# Substitutions in a minibinder against an antitoxin Xre/MbcA/ParS-like protein

The target is the antitoxin Xre/MbcA/ParS-like toxin-binding domain-containing protein from Verrucomicrobiota.

Target sequence: MPTTLERPKQKLARLDEIQEQIRDLQAELHAIRGAEPPKVILSELHDKKTGRIDAQKLADFMAVPLKRLAEGLGLNYKAVHRDPAGESAQAALQPVKRALEILHKFFVQPETIRVWLNTPHPDLDGTTALETILENKAEAVRTLLENAWNGVPV

Starting minibinder sequence: MSERRRRRLIRQLAWMLAFKILDKALASGLSPKDLRSRLRSRDSSSSPVFYYIRRAINSIFEYLERAA

Folding the sequences together gives this model.
């Protein structure tokens, strides 16, 4: 198909097309807010006795070894392995859990969440959200996702 | 909203929509490979918004091919 130079009339049609596509995207994403909330699979990532986030369950959900997650978050692996729901880990685990909660607002399938985490993201300088989390920058991923969710129409 | 913020919003929404398409395909039992085949046959738009959607889909499948 031949490439044509963009002209003023073509630019206006492109803008109208973009607005229509934004509306279509917004309508699809709006349907997520109107759908029944997904079953809370992520509540199973908490220790039932204490109610705290369980680092082993979180690592398993993300499909990463616990050692890699703990070290990426600046936690002592032996301590986390011994007590995955320990209070001392919670501040580091919380933004990761929150990022997964937002992803689960968008996606039902855990595989989709894992693919999203492992796909280079244009707003993360071509790196993945998982690598960003493992560089102890989970707050950046959480913020990215909060901004995306806030862009979904009510 | 500035043009820069509008383009960022379009990219963010297109990115999330591409993954929502994947999410729906997986829920229906389609493999990622089957999904990519169907999307290739329908790629005819040159619009900038579709460009971002196509870029996200291609990035998803590049990851899935490496992970296979």
């Amino acid at each position: 198909m031949p490439t044509t130079l963009e002209r003023p009339k073509q630019k206006l049609a492109r803008l109208d097309e973009i607005q229509e596509q934004i509306r279509d995207l917004q309508a699809e994403l709006h349907a997520i807010r109107g759908a029944e909330p997904p079953k809370v699979i992520l509540s199973e990532l908490h220790d039932k006795k204490t109610g705290r986030i369980d680092a082993q369950k979180l690592a398993d959900f993300m499909a990463v070894p616990l050692k890699r997650l703990a070290e990426g978050l600046g936690l002592n692996y032996k301590a986390v392995h011994r007590d995955p729901a320990g209070e001392s880990a919670q501040a580091a685990l919380q933004p990761v859990k929150r990022a997964l909660e937002i992803l689960h607002k968008f996606f039902v399938q855990p595989e989709t969440i894992r693919v999203w985490l492992n796909t280079p993201h244009p707003d993360l300088d071509g790196t993945t959200a998982l690598e960003t989390i493992l560089e102890n920058k989970a707050e950046a991923v959480r913020t990215l996702l909060e901004n995306a969710w806030n862009g979904v129409p009510v | 909203m500035s043009e820069r913020r509008r383009r960022r919003l379009i990219r963010q929404l297109a990115w999330m929509l591409a993954f929502k398409i994947l999410d729906k395909a997986l829920a229906s039992g389609l493999s990622p490979k089957d999904l990519r085949s169907r999307l290739r046959s329908r790629d005819s738009s040159s619009s900038p918004v579709f460009y971002y959607i196509r870029r996200a889909i291609n990035s998803i499948f590049e990851y899935l091919e490496r992970a296979a």

All structures and outcomes below are computed predictions, and none has been checked by experiment.

## Design 1: R11L/F19I/A27P

In the binder's first helix, R11 forms a salt bridge with target D123, F19 nestles among target F107, T112, V115, W116 and T119, and A27 touches target Q109.

Replacing all three is predicted to weaken binding greatly, so the starting design remains the parent sequence. No reliable bound structure emerges. Losing a charge pair, removing an aromatic ring and putting proline into a helix could each contribute.

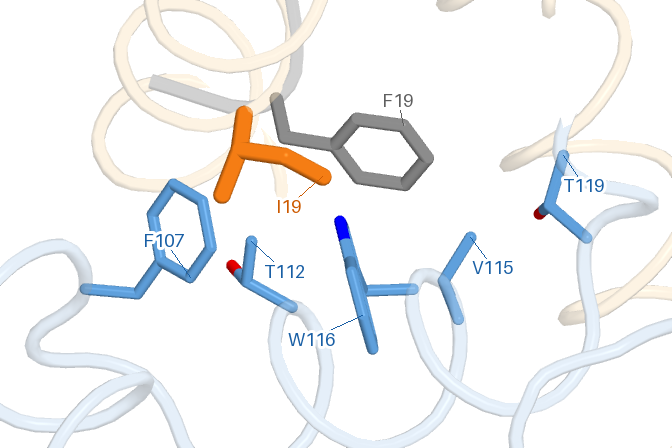
F19I overlaid on the parent's pose near target F107, W116 and T119, with the old side chain gray, the new one orange and target residues blue. Only one of the repeated predictions is pictured each time, with dashes for its possible hydrogen bonds; some don't hold up in repeat predictions, and the text doesn't count them.

## Design 2: I10V/L13Q/K24N

In the same helix, binder I10 rests against target I18 and I22, L13 meets target L29, and K24 has no lasting partner.

These substitutions are predicted to strengthen binding, and this design becomes the parent sequence. The binder repositions, bringing Q13 to target V152 and L17 to target Q26, while V10 and N24 make no consistent contact. The new placement may fit better, but the contacts offer no clear explanation.

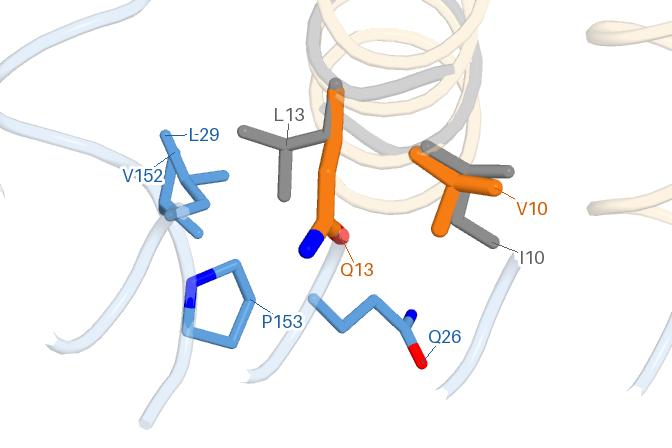
L13Q and I10V near target Q26, L29 and V152, with the old binder overlaid on the new pose.

## Design 3: F19R/K20I/A27G

Binder F19 occupies the pocket around target F107 and W116, K20 hydrogen-bonds to the backbone of target F106, and A27 grazes target Q109.

The combination is predicted to be severely damaging and is dropped. The binder cannot be placed with confidence. A likely cost is burying arginine's charge in a largely nonpolar pocket, and isoleucine also lacks lysine's hydrogen-bonding group.

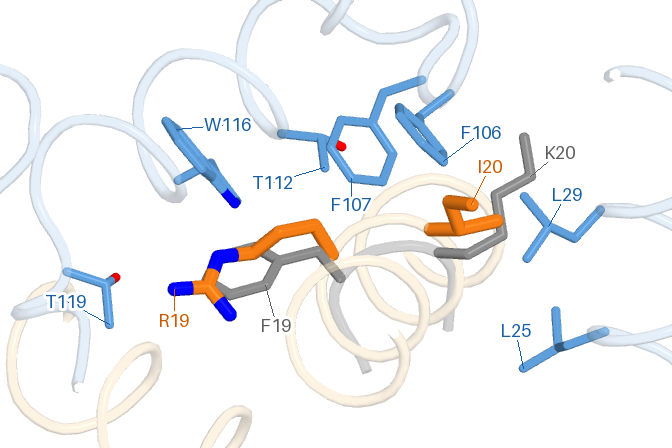
F19R and K20I overlaid on the parent's pose near target F106, F107 and W116.

## Design 4: L22Q/D23M/F50V

Binder L22 leans on target V115, while D23 hydrogen-bonds to target T112 and the backbone of target V108 and Q109. F50, in the third helix, has no regular partner.

This design is predicted to destabilize the complex greatly, and the parent sequence stands. In a shifted pose, V50 reaches target I18, but Q22 disengages and M23 touches target T112 and V115 without hydrogen bonds. Methionine probably cannot replace a carboxylate that accepts bonds from the target's loop.

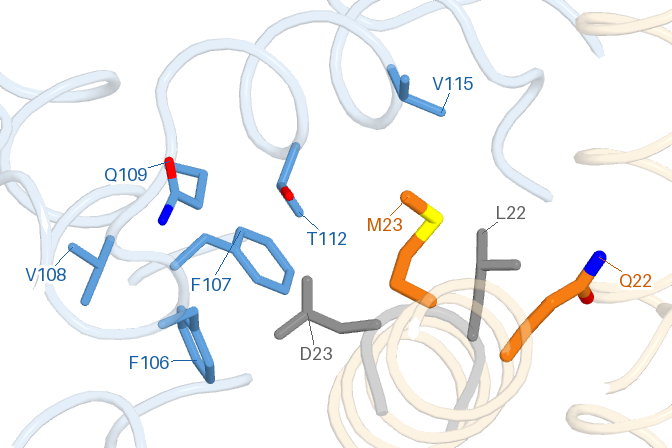
D23M and L22Q beside target V108, Q109, T112 and V115.

## Design 5: Q13I/F19L/R40P

Binder Q13 contacts target V152, F19 fills its pocket, and R40, in the second helix, lies outside the interface.

The changes are expected to hurt badly and are not kept. The binder moves, I13 only brushes target L15, and L19 no longer reaches target T119. Binder R11 also loses its salt bridge. Leucine may underfill the pocket, while proline may disturb the binder's own fold.

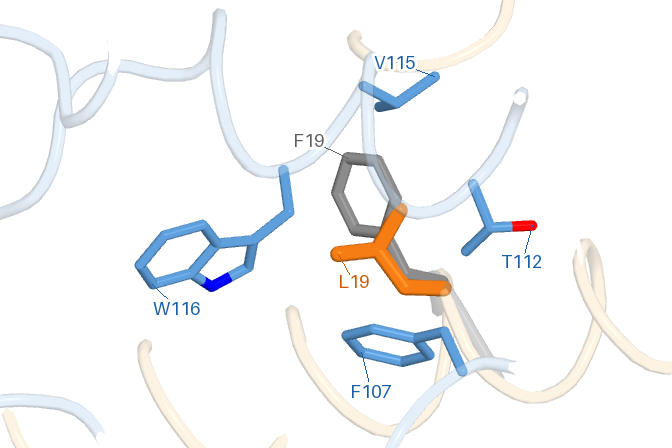
F19L among target F107, T112, V115 and W116, with the old binder overlaid on the new pose.

## Design 6: Q13N/F19V/F50E

Binder Q13, beside target V152, and the pocket residue F19 change again, now with the unengaged F50.

Binding is predicted to weaken sharply, leaving the parent sequence in place. There is no dependable pose to inspect. Valine is small and branches close to the backbone, so it probably suits neither pocket nor helix, although the other substitutions may share the blame.

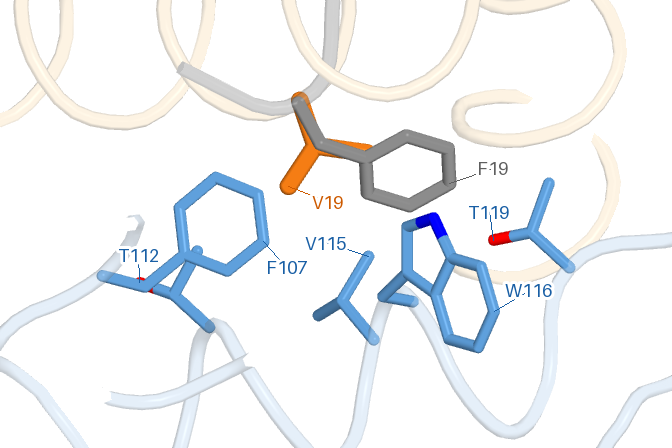
F19V with target F107, T112, V115, W116 and T119.

## Design 7: F19W/D23L/F50T

Binder F19 and D23 lie one helical turn apart, one in the pocket and the other bonded to the target's V108–Q109 loop. F50 makes no persistent contact.

This set is predicted to be highly damaging and is discarded. W19 touches the same residues as phenylalanine, but the pose changes and L23 retains only a contact with target F107. The missing hydrogen bonds are a plausible cause, and whether tryptophan alone would fit remains open.

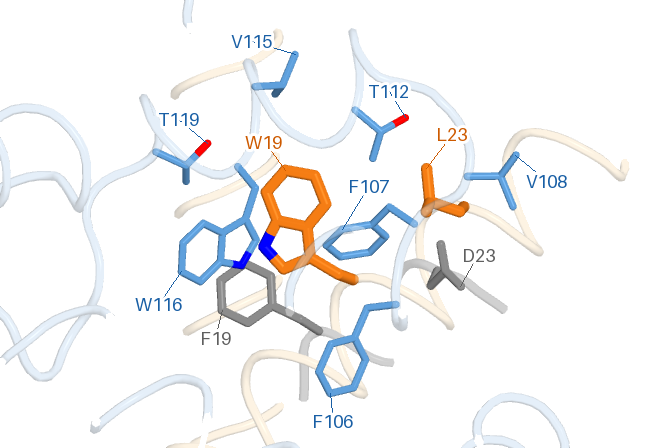
F19W and D23L near target F107, V108, T112 and W116.

## Design 8: L22Y/L39R/Y63F

Binder L22 and third-helix Y63 both touch target V115, and Y63 also meets target N118. L39, in the second helix, has no target partner.

The substitutions are predicted to weaken binding, so the parent sequence is retained. With the binder displaced, Y22 trades target V115 for T112 and a hydrogen bond to target E111. F63 keeps tyrosine's partners, and R39 gains none. The new bond may not repay the lost nonpolar contact, or arginine may unsettle the fold.

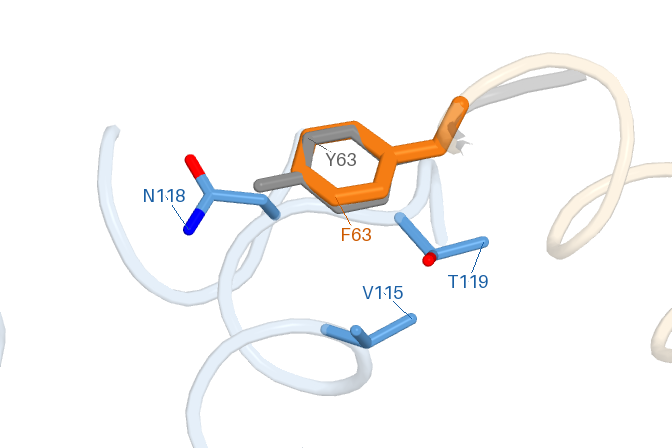
Y63F near target V115, N118 and T119, with the old binder overlaid on the new pose.

## Design 9: R6L/L9Y/Q12R

Early in the first helix, binder R6 has no stable partner, L9 touches target G151, and Q12 skims target D123, L144, N147 and A148.

This design is predicted to stabilize the complex and becomes the parent sequence. L6 meets target I18, and Y9 spans target Q19, I22 and P153. R12 forms a salt bridge with target D123 and a hydrogen bond to the backbone of target V154. Binder W15 and N24 gain hydrogen bonds to target H121 and the L29 backbone, respectively. Added nonpolar burial and charge pairing probably help, though their shares cannot be separated.

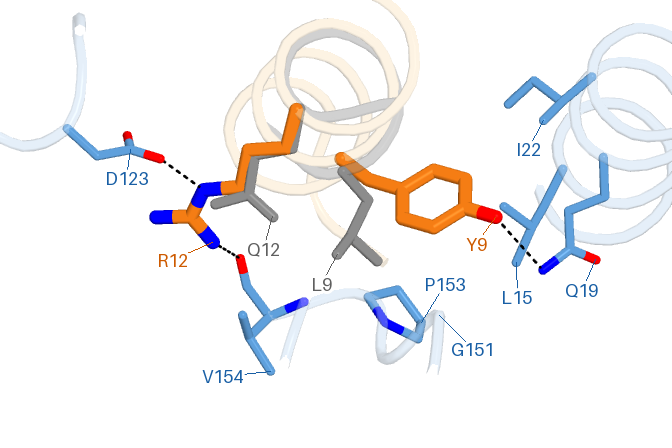
L9Y and Q12R near target Q19, I22, D123, P153 and V154, with the old binder overlaid on the new pose.

## Design 10: Y9L/M16R/N24Q

Binder Y9 bridges target Q19, I22 and P153, M16 lies against target F106, F107 and W116, and N24 bonds to the backbone of target L29.

These replacements are expected to hurt considerably and are set aside. The binder shifts, L9 loses its partners, and Q24 merely grazes target L29. R16 turns to target W149 and the A148 backbone, suggesting that the original aromatic patch prefers an uncharged side chain.

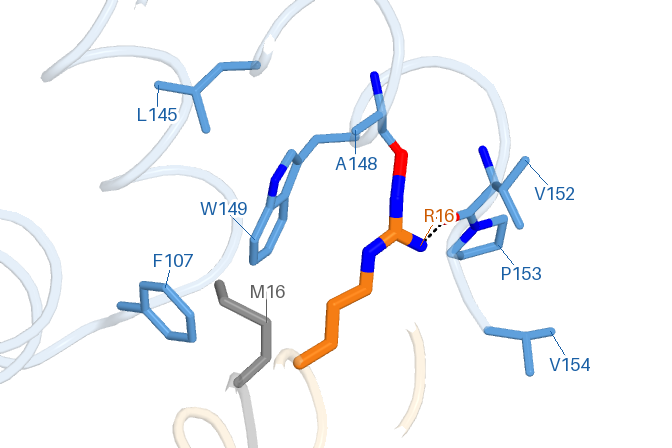
M16R near target F107, L145, A148 and W149.

## Design 11: R12P/F19I/S59A

Binder R12 pairs with target D123, F19 sits in its pocket, and third-helix S59 lightly touches target T119.

The design is predicted to destabilize the complex severely, and the parent sequence stays. No trustworthy binding arrangement is found. Proline removes the charge and probably distorts the main contact helix, while isoleucine is unlikely to reproduce phenylalanine's broad surface.

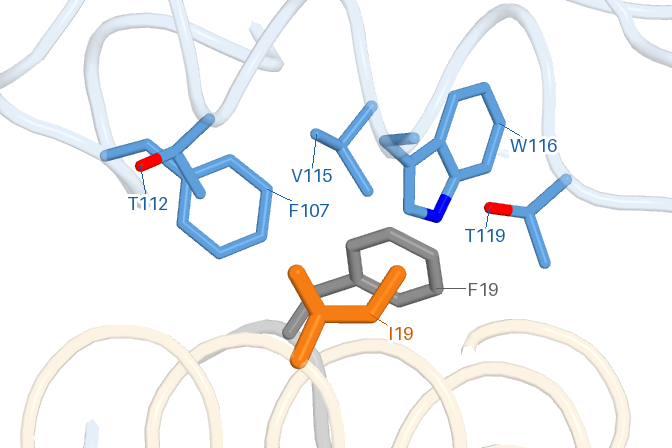
F19I with target F107, T112, V115, W116 and T119.

## Design 12: R42I/F50L/I53L

Binder R42 lies in a loop with no target partner. In the current parent sequence, F50 rests on target L25, which I53 just reaches.

The substitutions are predicted to be tolerated, with essentially no change, and are not carried forward. L50 still meets target L25, while I42 and L53 make no lasting contact. Elsewhere, binder L6 gains target L12, and W15 loses target T119 and P120. Leucine seems adequate at position 50, though gains and losses may cancel.

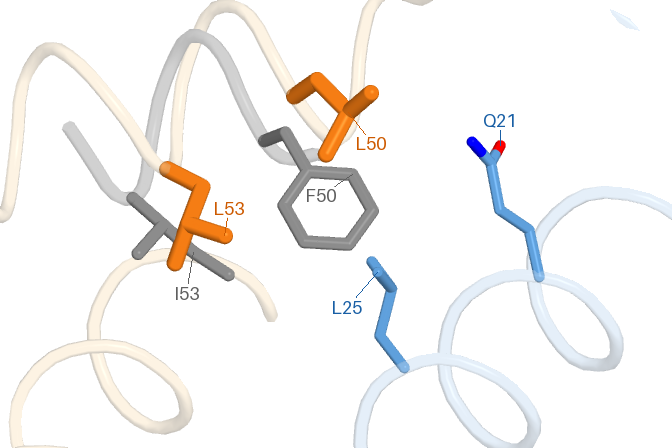
F50L and I53L beside target Q21 and L25.

## Design 13: L6I/R8K/R12I

Binder L6 touches target I18. R8 and R12 both hydrogen-bond to the backbone of target V154, and R12 also pairs with target D123.

This combination is expected to hurt and is not adopted. I6 keeps target I18, K8 only brushes target D123, and I12 settles against target L144 and A148. That nonpolar contact apparently fails to make up for the arginines' polar bonds.

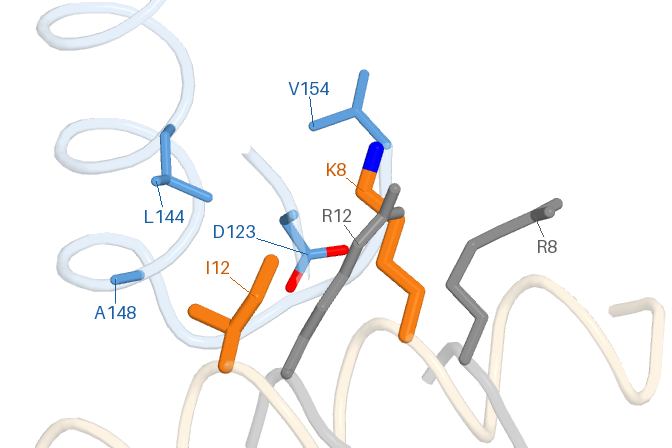
R12I and R8K near target D123, L144, A148 and V154.

## Design 14: R12N/W15S/D23Q

Binder R12 engages target D123, W15 lies along the target's T119–P122 loop, and D23 bonds to target V108, Q109 and T112.

Changing them is predicted to weaken binding drastically, so the parent sequence continues. No convincing complex is modelled. All three replacements are polar, but they remove two charges and a large ring, probably loosening several anchors at once.

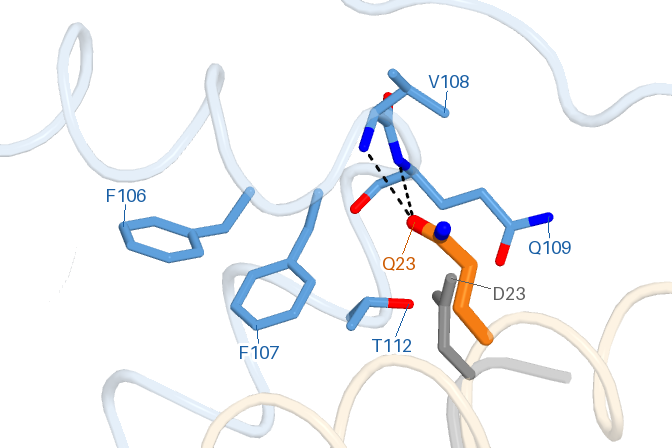
D23Q beside target F107, V108, Q109 and T112.

## Design 15: Q13W/V49Y/Y63H

Binder Q13 touches target I22. On the third helix, V49 meets target Q21 and I22, and Y63 meets target V115 and N118.

The set is predicted to be very damaging and is rejected. W13 reaches target L25 and L29, and Y49 exchanges target I22 for L25. H63 bonds to the backbone of target N118 but gives up V115. Binder K20 and N24 lose their interactions with target L29, hinting that the larger rings crowd this target helix.

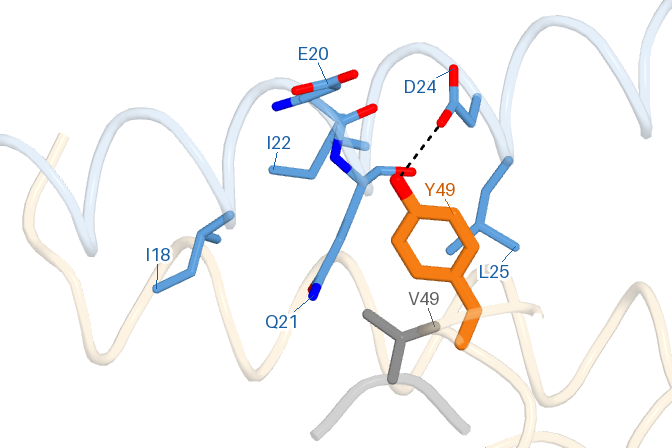
V49Y near target I18, Q21, I22 and L25.

## Design 16: F19L/P48G/F50V

Binder F19 spans the pocket from target F107 to T119. In the third helix, P48 has no target partner and F50 touches target L25.

This design is predicted to destabilize the complex substantially and is not retained. L19 again falls short of target T119, neither G48 nor V50 holds a contact, and binder R11 loses its salt bridge. Smaller side chains probably leave gaps, and glycine may loosen the helix.

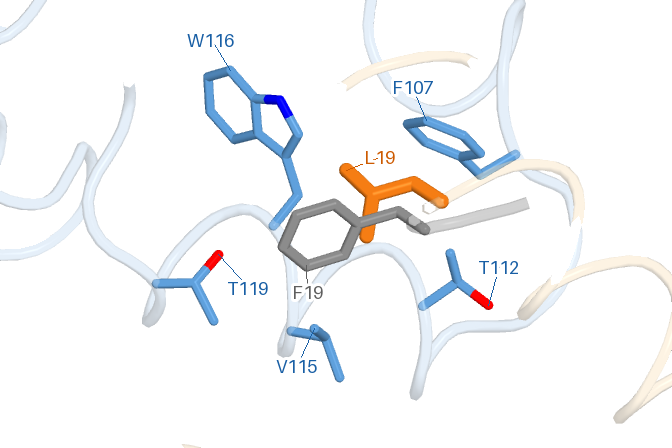
F19L among target F107, T112, V115 and W116.

## The final sequence

Design 9 is the best overall. It carries R6L/L9Y/I10V/Q12R/L13Q/K24N, which together are predicted to strengthen binding greatly over the start, and its interface is modelled with confidence.

Final sequence: MSERRLRRYVRRQAWMLAFKILDNALASGLSPKDLRSRLRSRDSSSSPVFYYIRRAINSIFEYLERAA

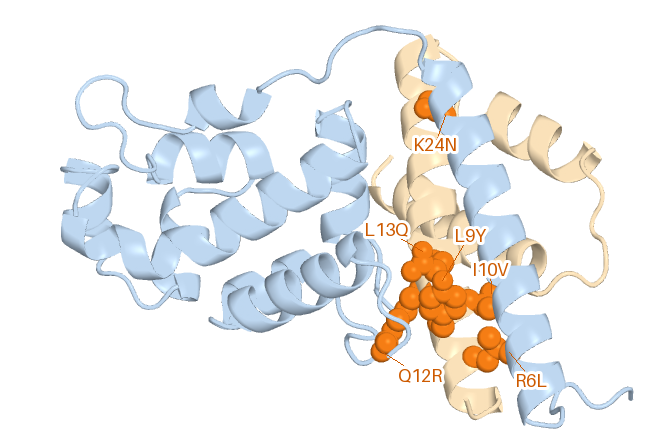
The final complex, with the target pale blue, the binder pale orange and side chains that differ from the start as orange spheres.

## What this target wants from a binder

The predictions favor an interface carried mainly by the binder's first helix. Because substitutions always come in groups, each positional preference is an inference.

At the center, the favored side chains are large and hydrophobic: W15 along target T119–P122, M16 against target F106, F107 and W116, and F19 in the adjoining pocket. Every design replacing F19 is predicted to bind far more weakly.

Polar anchors flank this center. The predictions favor aspartate at binder position 23, facing target T112 and the V108–Q109 backbone, and arginines at 8, 11 and 12, facing target D123 and V154. Binder L6 and Y9 extend the contact to target I18 and I22. From the third helix, a compact V49, phenylalanine or leucine at 50, and an aromatic Y63 appear to lend support.

The predictions disfavor shrinking binder F19, placing charge at 16 or 19, removing the polar anchors, adding prolines within helices, and crowding positions 13 and 49 with large rings. New contacts elsewhere are not expected to compensate for losing a central anchor.